Designing a minibinder against a PD(D/E)XK endonuclease domain

A phenylalanine on a β-strand stands at the centre of this site, with a glutamate and an arginine on the surrounding strands and a loop running off to one side. The target is a PD(D/E)XK endonuclease domain-containing protein from Puniceicoccales, and the binder is a helical protein of 67 residues. Every structure and ranking here comes from prediction, with nothing measured at the bench.

Target sequence: MKESMVNLSWENQLACWLQRSGWEVFWPLSDVGQKTDFLISDGKNFYRIQVKALAANSFKTTTPNKWGRQKPKCDYVIVILKGCGQGICFKATDATSLTVNLNTVKGHKFKQTHSEFIKAFNKT

Starting binder: MSEERVRELLEGAASVLVREAPGSSEEERRMFRRSLLYVARRHGIRNPDLVDDVYRGFLEALAEARQ

Folding the sequences together gives this model.
Amino acid sequence: MKESMVNLSWENQLACWLQRSGWEVFWPLSDVGQKTDFLISDGKNFYRIQVKALAANSFKTTTPNKWGRQKPKCDYVIVILKGCGQGICFKATDATSLTVNLNTVKGHKFKQTHSEFIKAFNKT
Amino acid sequence: MSEERVRELLEGAASVLVREAPGSSEEERRMFRRSLLYVARRHGIRNPDLVDDVYRGFLEALAEARQ
Repeated sequence: MKESMVNLSWENQLACWLQRSGWEVFWPLSDVGQKTDFLISDGKNFYRIQVKALAANSFKTTTPNKWGRQKPKCDYVIVILKGCGQGICFKATDATSLTVNLNTVKGHKFKQTHSEFIKAFNKT
Repeated sequence: MSEERVRELLEGAASVLVREAPGSSEEERRMFRRSLLYVARRHGIRNPDLVDDVYRGFLEALAEARQ
């Protein structure tokens, strides 16, 4: 199975959960590299979302690079840990890489369910 | 939401994409257009010209941004 198809299915799932919770969702962006995967809005502000689906146990996640010139390529990153049923959401930074560890991450962890994701996302 | 508010929302999304992702492919642009249609429909807007107008402006702005 192609990795891009697995990652896309999680993009669809997260977007659906956001829509069901009142967010407008726009599918504007390419999956080339680590670009923004979709755009959401609460009617006033717009936020660029990137999704990363990673293997469980231990992992390293590259925080998205700035758009074009060191600015972040997105506003929020949502990491799905495929093997352990958890995810992490956090605000993107201008760091070129960041090792994400379940025990030390500064983001908000969640079980891979609608309500748990939305609770974590709303805290972010 | 009024039709004017929906138009502002759709134009806002388009403006973000022109500024932040001017290199979109045809497939990405078609997906975005479908998003505009879904959002308009969710707000009860049946006017087909609304999305077409926003999308046309989006494509024009993209062409200018790519120069």

At the start, the binder's first two helices close around that phenylalanine, target Phe26. Each step mutates the best design so far, the reference, and is judged against it. Mutations always refer to the binder.

Step 1. Glu20Gln with Ser35Asp ranks far worse. In the reference, Glu20 on helix 1 forms a salt bridge with target Arg48, while Ser35 on helix 2 lies against Phe26 and hydrogen-bonds to the target's Trp27 backbone. Glutamine gives up the charge, and aspartate brings one next to an aromatic ring. The variant cannot be placed reliably, and either change could be responsible.

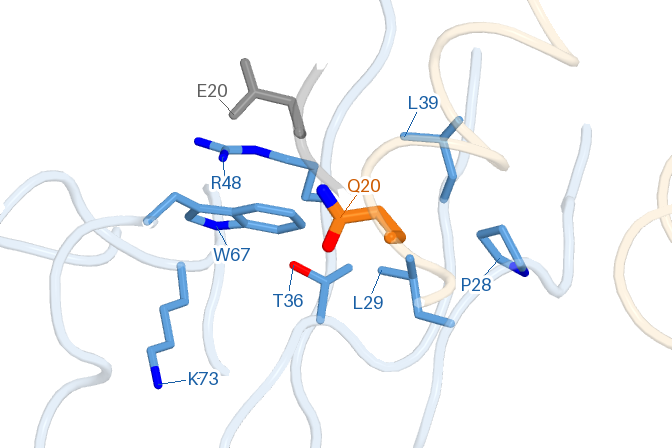
Glu20Gln, overlaid on the earlier pose near target Leu29, Leu39 and Arg48, with the old side chain gray, the new one orange and target residues blue. Dashes in these pictures mark polar contacts in a single prediction; only those that persist from model to model count as bonds in the text.

Step 2. Glu28Leu, Leu36Phe and Val39His, all on helix 2, come out behind in the prediction. Glu28 hydrogen-bonds to target Ser30, which a leucine side chain cannot do. Leu36 and Val39 both touch Phe26, so larger rings may crowd it, although the variant's pose is too uncertain to tell.

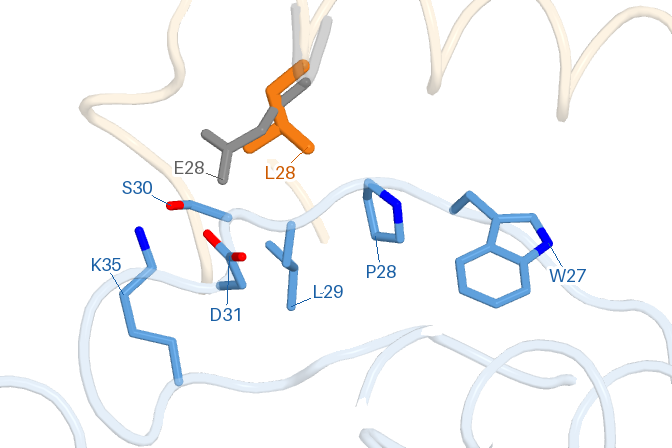
Glu28Leu, overlaid on the earlier pose beside target Leu29, Ser30 and Asp31.

Step 3. Ala13Gly with Ser35Pro is predicted to diminish binding sharply. Ala13 puts its methyl group against target Phe26 and Phe46, and glycine removes it. Proline lacks the hydroxyl that Ser35 offers the Trp27 backbone. Both replacements also tend to destabilize helices, which may be why no dependable pose emerges.

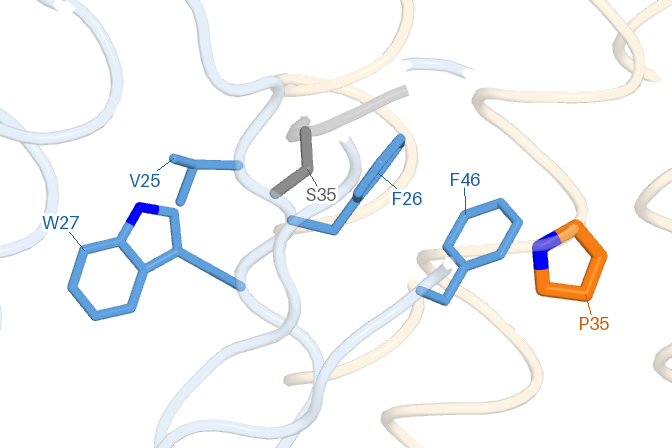
Ser35Pro, overlaid on the earlier pose near target Phe26 and Trp27.

Step 4. Leu17Met, Ala21Asn and Tyr38Phe together rank better and become the reference. Met17 rests against target Pro28, as leucine did. Asn21, in the loop between the helices, only grazes target Leu29, like the alanine before it. Phe38 just reaches target Gln19, where tyrosine had no lasting contact. Flexible methionine may fit the target's loop more comfortably, but these small differences hardly explain the gain.

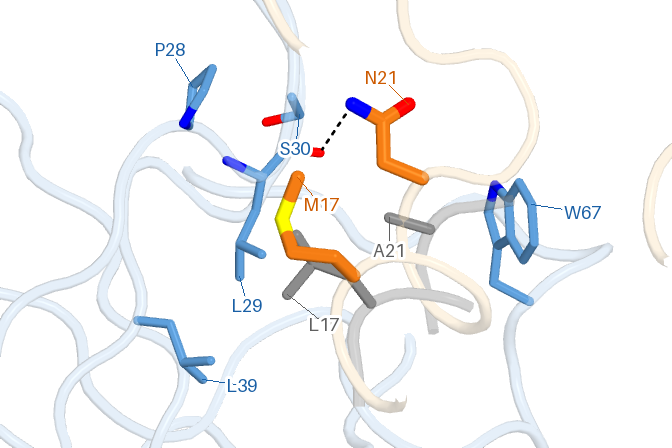
Leu17Met and Ala21Asn beside target Pro28, Leu29 and Ser30.

Step 5. The prediction puts Glu28Ala with Arg42Leu behind. In the current reference, Glu28 hydrogen-bonds to the backbone of target Asp31, close to that residue's own negative charge. Alanine removes both the bond and the likely repulsion. Leu42 gives up the salt bridge to target Glu24 and merely brushes Gln19. New contacts elsewhere, including a hydrogen bond from Asn21 to Asp31, apparently do not compensate.

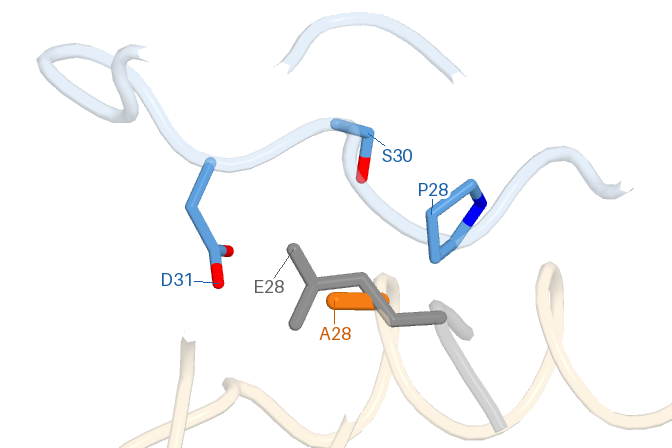
Glu28Ala near target Pro28, Ser30 and Asp31.

Step 6. Ser35Lys with Arg42Tyr ranks far worse. Lysine puts a long, charged chain where a small serine fits against target Phe26 and Trp27, and tyrosine cannot replace the salt bridge to Glu24. Both are plausible liabilities, but the model settles on no clear pose.

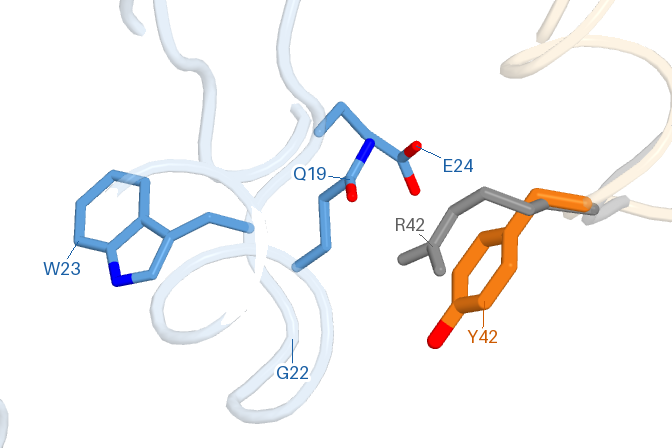
Arg42Tyr, overlaid on the earlier pose near target Gln19, Trp23 and Glu24.

Step 7. Met17Phe and Glu28Arg are predicted to diminish binding. Phe17 keeps the contact with target Pro28. Arg28 trades the like-charge pairing with Asp31 for a salt bridge and hydrogen-bonds to the Ser30 backbone, while binder Val16 gains contact with Arg48. These contacts look favorable and do not account for the loss.

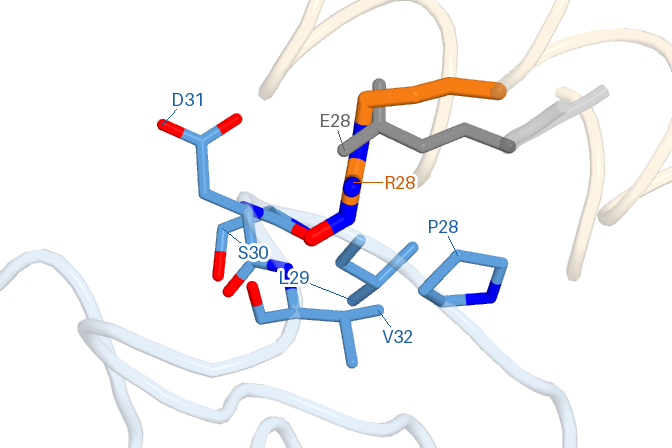
Glu28Arg beside target Ser30 and Asp31.

Step 8. Leu10Ala, Leu36Gln and His43Gln come out far behind, without a trustworthy pose. Both leucines cover target Phe26; one shrinks and the other turns polar, probably thinning the hydrophobic shell around the ring. His43 lies against target Glu24 and hydrogen-bonds to it, a role glutamine may not reproduce.

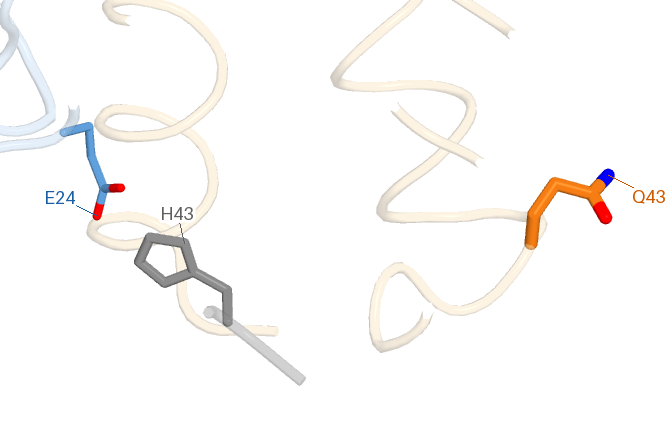
His43Gln, overlaid on the earlier pose next to target Glu24.

Step 9. Met17Tyr with Asn21Asp ranks worse. Tyr17 still meets target Pro28, and Asp21 makes only glancing contact with Leu29 and Gln34. Binder Glu28 loses its hydrogen bond to the Asp31 backbone. An extra negative charge near this acidic loop may be unwelcome, as may the ring at position 17.

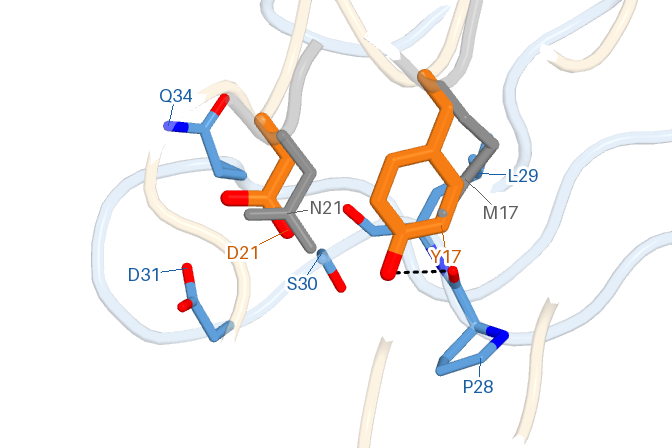
Met17Tyr and Asn21Asp near target Pro28, Leu29, Asp31 and Gln34.

Step 10. Glu28Gln and Val39Met are predicted to diminish binding greatly, and the pose becomes uncertain. Glutamine should ease the repulsion from target Asp31 while still allowing hydrogen bonds. That casts suspicion on methionine, much longer than the valine that sits against Phe26, though the effects cannot be separated.

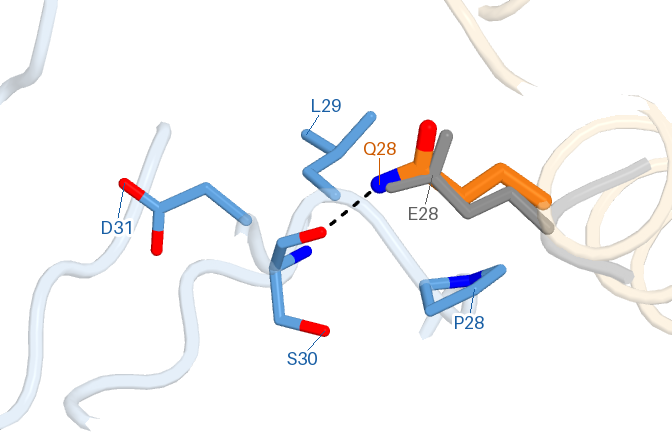
Glu28Gln near target Leu29, Ser30 and Asp31.

Step 11. Glu20Lys, Phe32Asn and His43Asp rank far worse, with no credible placement. Lys20 would face the positive target Arg48, and Asp43 the negative Glu24, turning two favorable pairings into likely repulsions. Asn32 removes a ring that contacts Phe26, at a position whose backbone also hydrogen-bonds to that of Trp27.

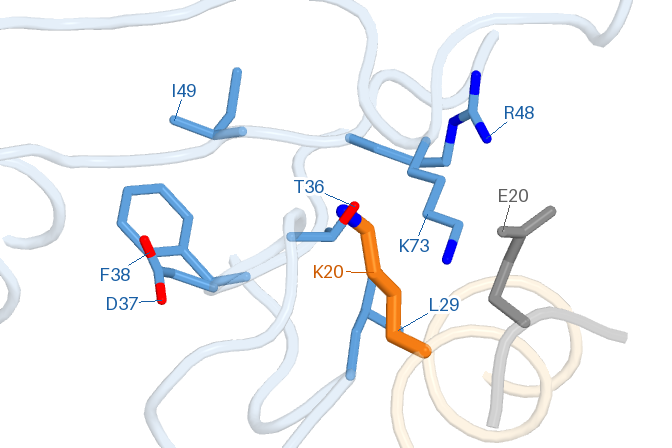
Glu20Lys, overlaid on the earlier pose near target Leu29, Asp37 and Arg48.

Step 12. Glu20Asp with Asn21Ser comes out behind. The shorter Asp20 keeps the salt bridge to target Arg48, which binder Val16 now touches too, while Ser21 loses the faint contact with Leu29. The drop is milder than in steps that remove the charge at position 20, consistent with that charge mattering, although the accompanying mutations differ.

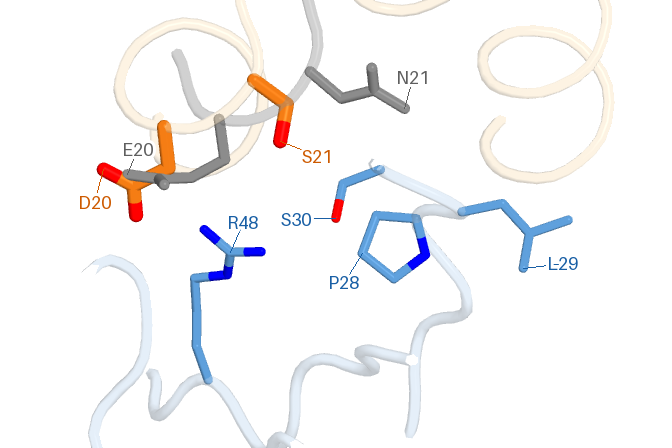
Glu20Asp and Asn21Ser near target Pro28, Leu29 and Arg48.

Step 13. Met17Ala paired with Glu28Arg ranks worse. Alanine no longer reaches target Pro28 and only skims Leu29. Arg28 again forms a salt bridge with Asp31, and binder Ser25 adds a hydrogen bond to the same residue. Lost hydrophobic contact could outweigh these gains, or arginine itself may be a poor fit, since it also appears in step 7.

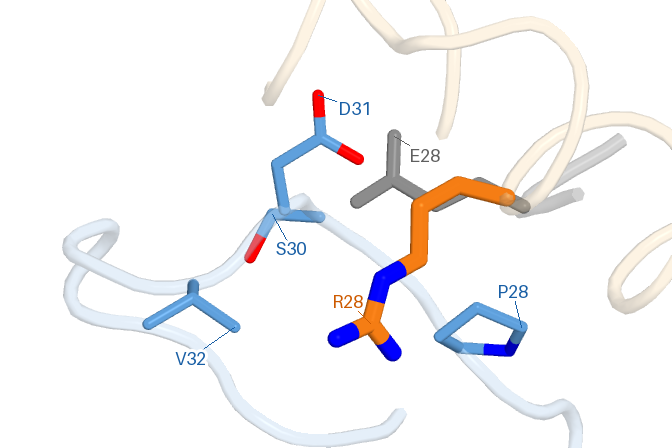
Glu28Arg near target Pro28, Ser30 and Asp31.

Step 14. Leu9Ala, Glu28Met and Phe32Tyr fall far behind in the prediction. Leu9 spans target Phe26 and Phe46, which alanine is probably too short to do. Methionine drops the side-chain hydrogen bond to the Asp31 backbone, and tyrosine adds a hydroxyl near Phe26. The pose is too doubtful to show which matters.

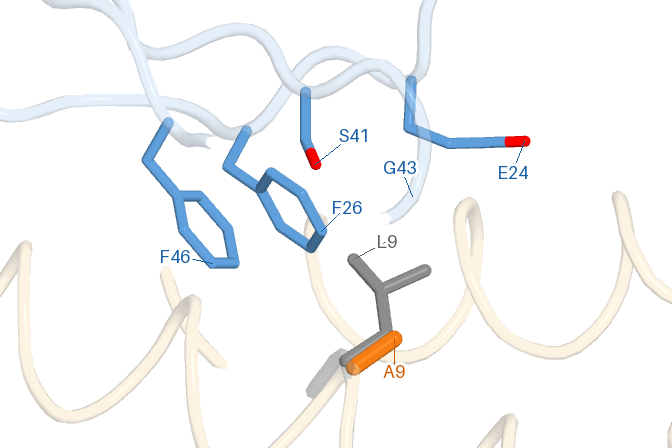
Leu9Ala, overlaid on the earlier pose near target Phe26 and Phe46.

Step 15. Leu9Val with Ser25Thr is predicted to boost binding, and both are carried into the new reference. Val9 keeps the contacts with target Phe26 and Phe46 and adds Gly43, suggesting that a compact hydrophobic group seats well here. Thr25, like the serine it replaces, makes no persistent contact, though it could influence the binder's loop.

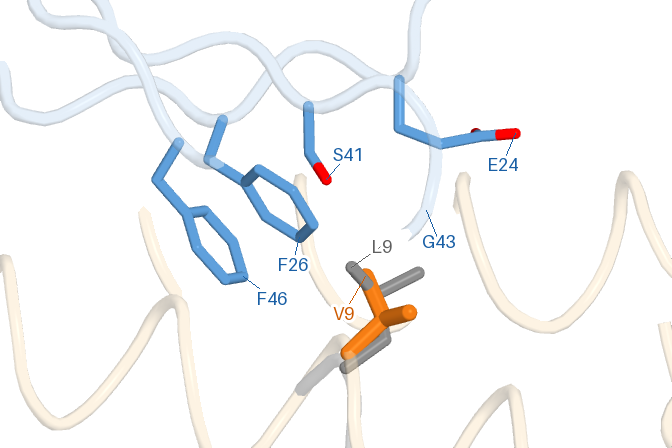
Leu9Val near target Phe26, Gly43 and Phe46.

Step 16. Val9Thr and Ser35Asp rank far worse, with no convincing pose. Threonine has valine's shape but brings a hydroxyl to target Phe26 and Phe46. Asp35, as in step 1, swaps a hydrogen-bond donor near the Trp27 backbone for a charge that is probably costly to bury.

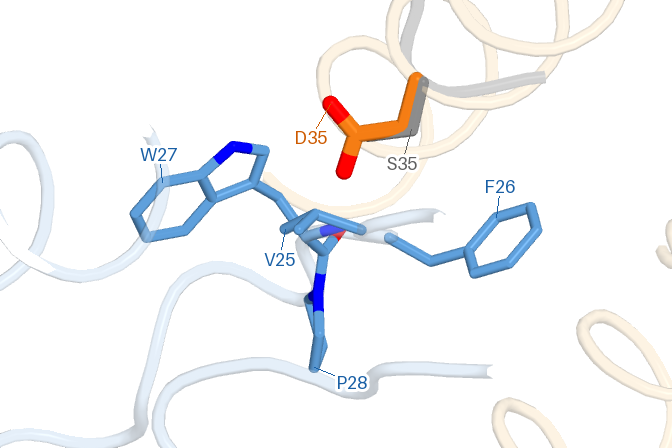
Ser35Asp, overlaid on the earlier pose near target Phe26 and Trp27.

Step 17. Glu20Ala with Asn21Trp comes out far behind. Ala20 loses the salt bridge and scarcely reaches target Arg48. Trp21 finds new contacts with target Pro28 and Asp37, and binder Val16 meets Arg48, but binder Glu27 now sits near the like-charged Asp31. The added surface seems not to repay these electrostatic costs.

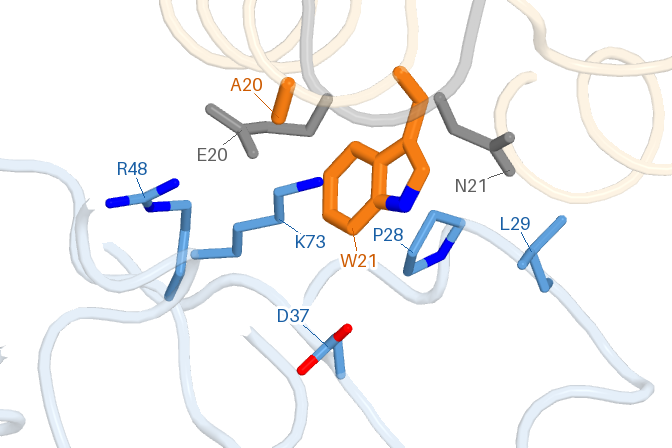
Asn21Trp and Glu20Ala near target Pro28, Asp37 and Arg48.

Step 18. Glu20Gln with Val39Phe is predicted to diminish binding severely. Glutamine again removes the charge paired with target Arg48. Val39 now touches both Glu24 and Phe26, and phenylalanine may be too bulky for that space. No reliable pose is available to confirm either reading.

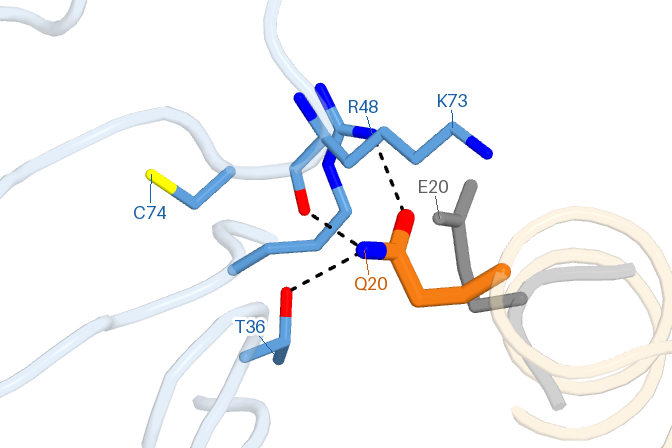
Glu20Gln near target Thr36, Arg48 and Lys73.

Step 19. Ser15Ala with Glu28Ser ranks better and becomes the reference. Glu28 has by now only a loose association with the target's loop, whereas Ser28 lies against Pro28 and hydrogen-bonds to Asp31. Binder Asn21 and Thr25 also gain hydrogen bonds to Asp31, as though a small, neutral donor lets them gather around it. Position 15 has no steady target contact before or after, but alanine may contribute by stabilizing helix 1.

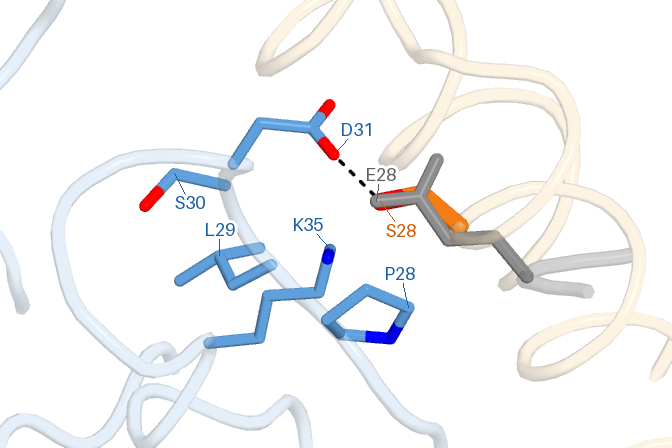
Glu28Ser beside target Pro28, Ser30 and Asp31.

This last design is the best overall, ranking far above the start with a confidently predicted interface. It carries Leu9Val, Ser15Ala, Leu17Met, Ala21Asn, Ser25Thr, Glu28Ser and Tyr38Phe.

Final binder: MSEERVREVLEGAAAVMVRENPGSTEESRRMFRRSLLFVARRHGIRNPDLVDDVYRGFLEALAEARQ

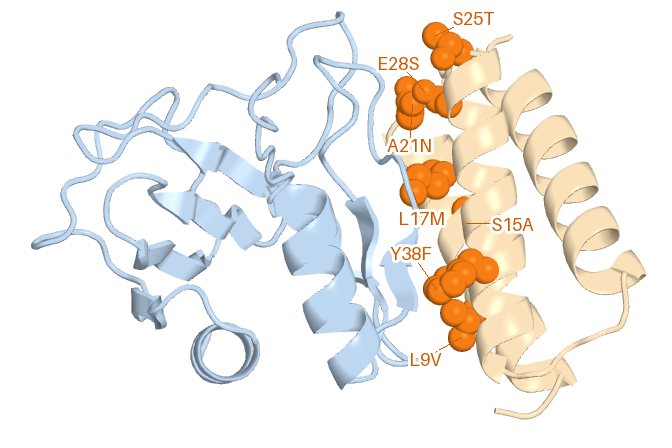
The whole final complex, with the target pale blue, the binder pale orange and side chains that differ from the start as orange spheres.

Because no mutation is tested alone, the advice rests on patterns. The predictions favor a close hydrophobic shell around target Phe26, made of binder Val9, Leu10, Ala13, Phe32, Leu36 and Val39, with Val9 and Val16 also covering Phe46. Position 17 seems to suit flexible methionine, which in the final model touches Phe26 through Leu29 as well as Leu39. Position 35 appears to need a small hydrogen-bond donor, serine, for the Trp27 backbone.

Around that core, the predictions favor binder Glu20 opposite target Arg48, and binder Arg42 and His43 opposite target Glu24. Target Asp31 is best met by small, neutral donors at binder positions 21, 25 and 28. The final model adds a salt bridge from binder Glu27 to target Lys35 and a hydrogen bond from binder Arg5 to the target's Gly43 backbone, though neither binder position is varied.

The changes to avoid, judging by the predictions, are loss of the charge at 20 or 42, a charge or proline at 35, larger residues at 39, aromatics or alanine at 17, long side chains at 28, and polar or very small replacements in the shell around Phe26.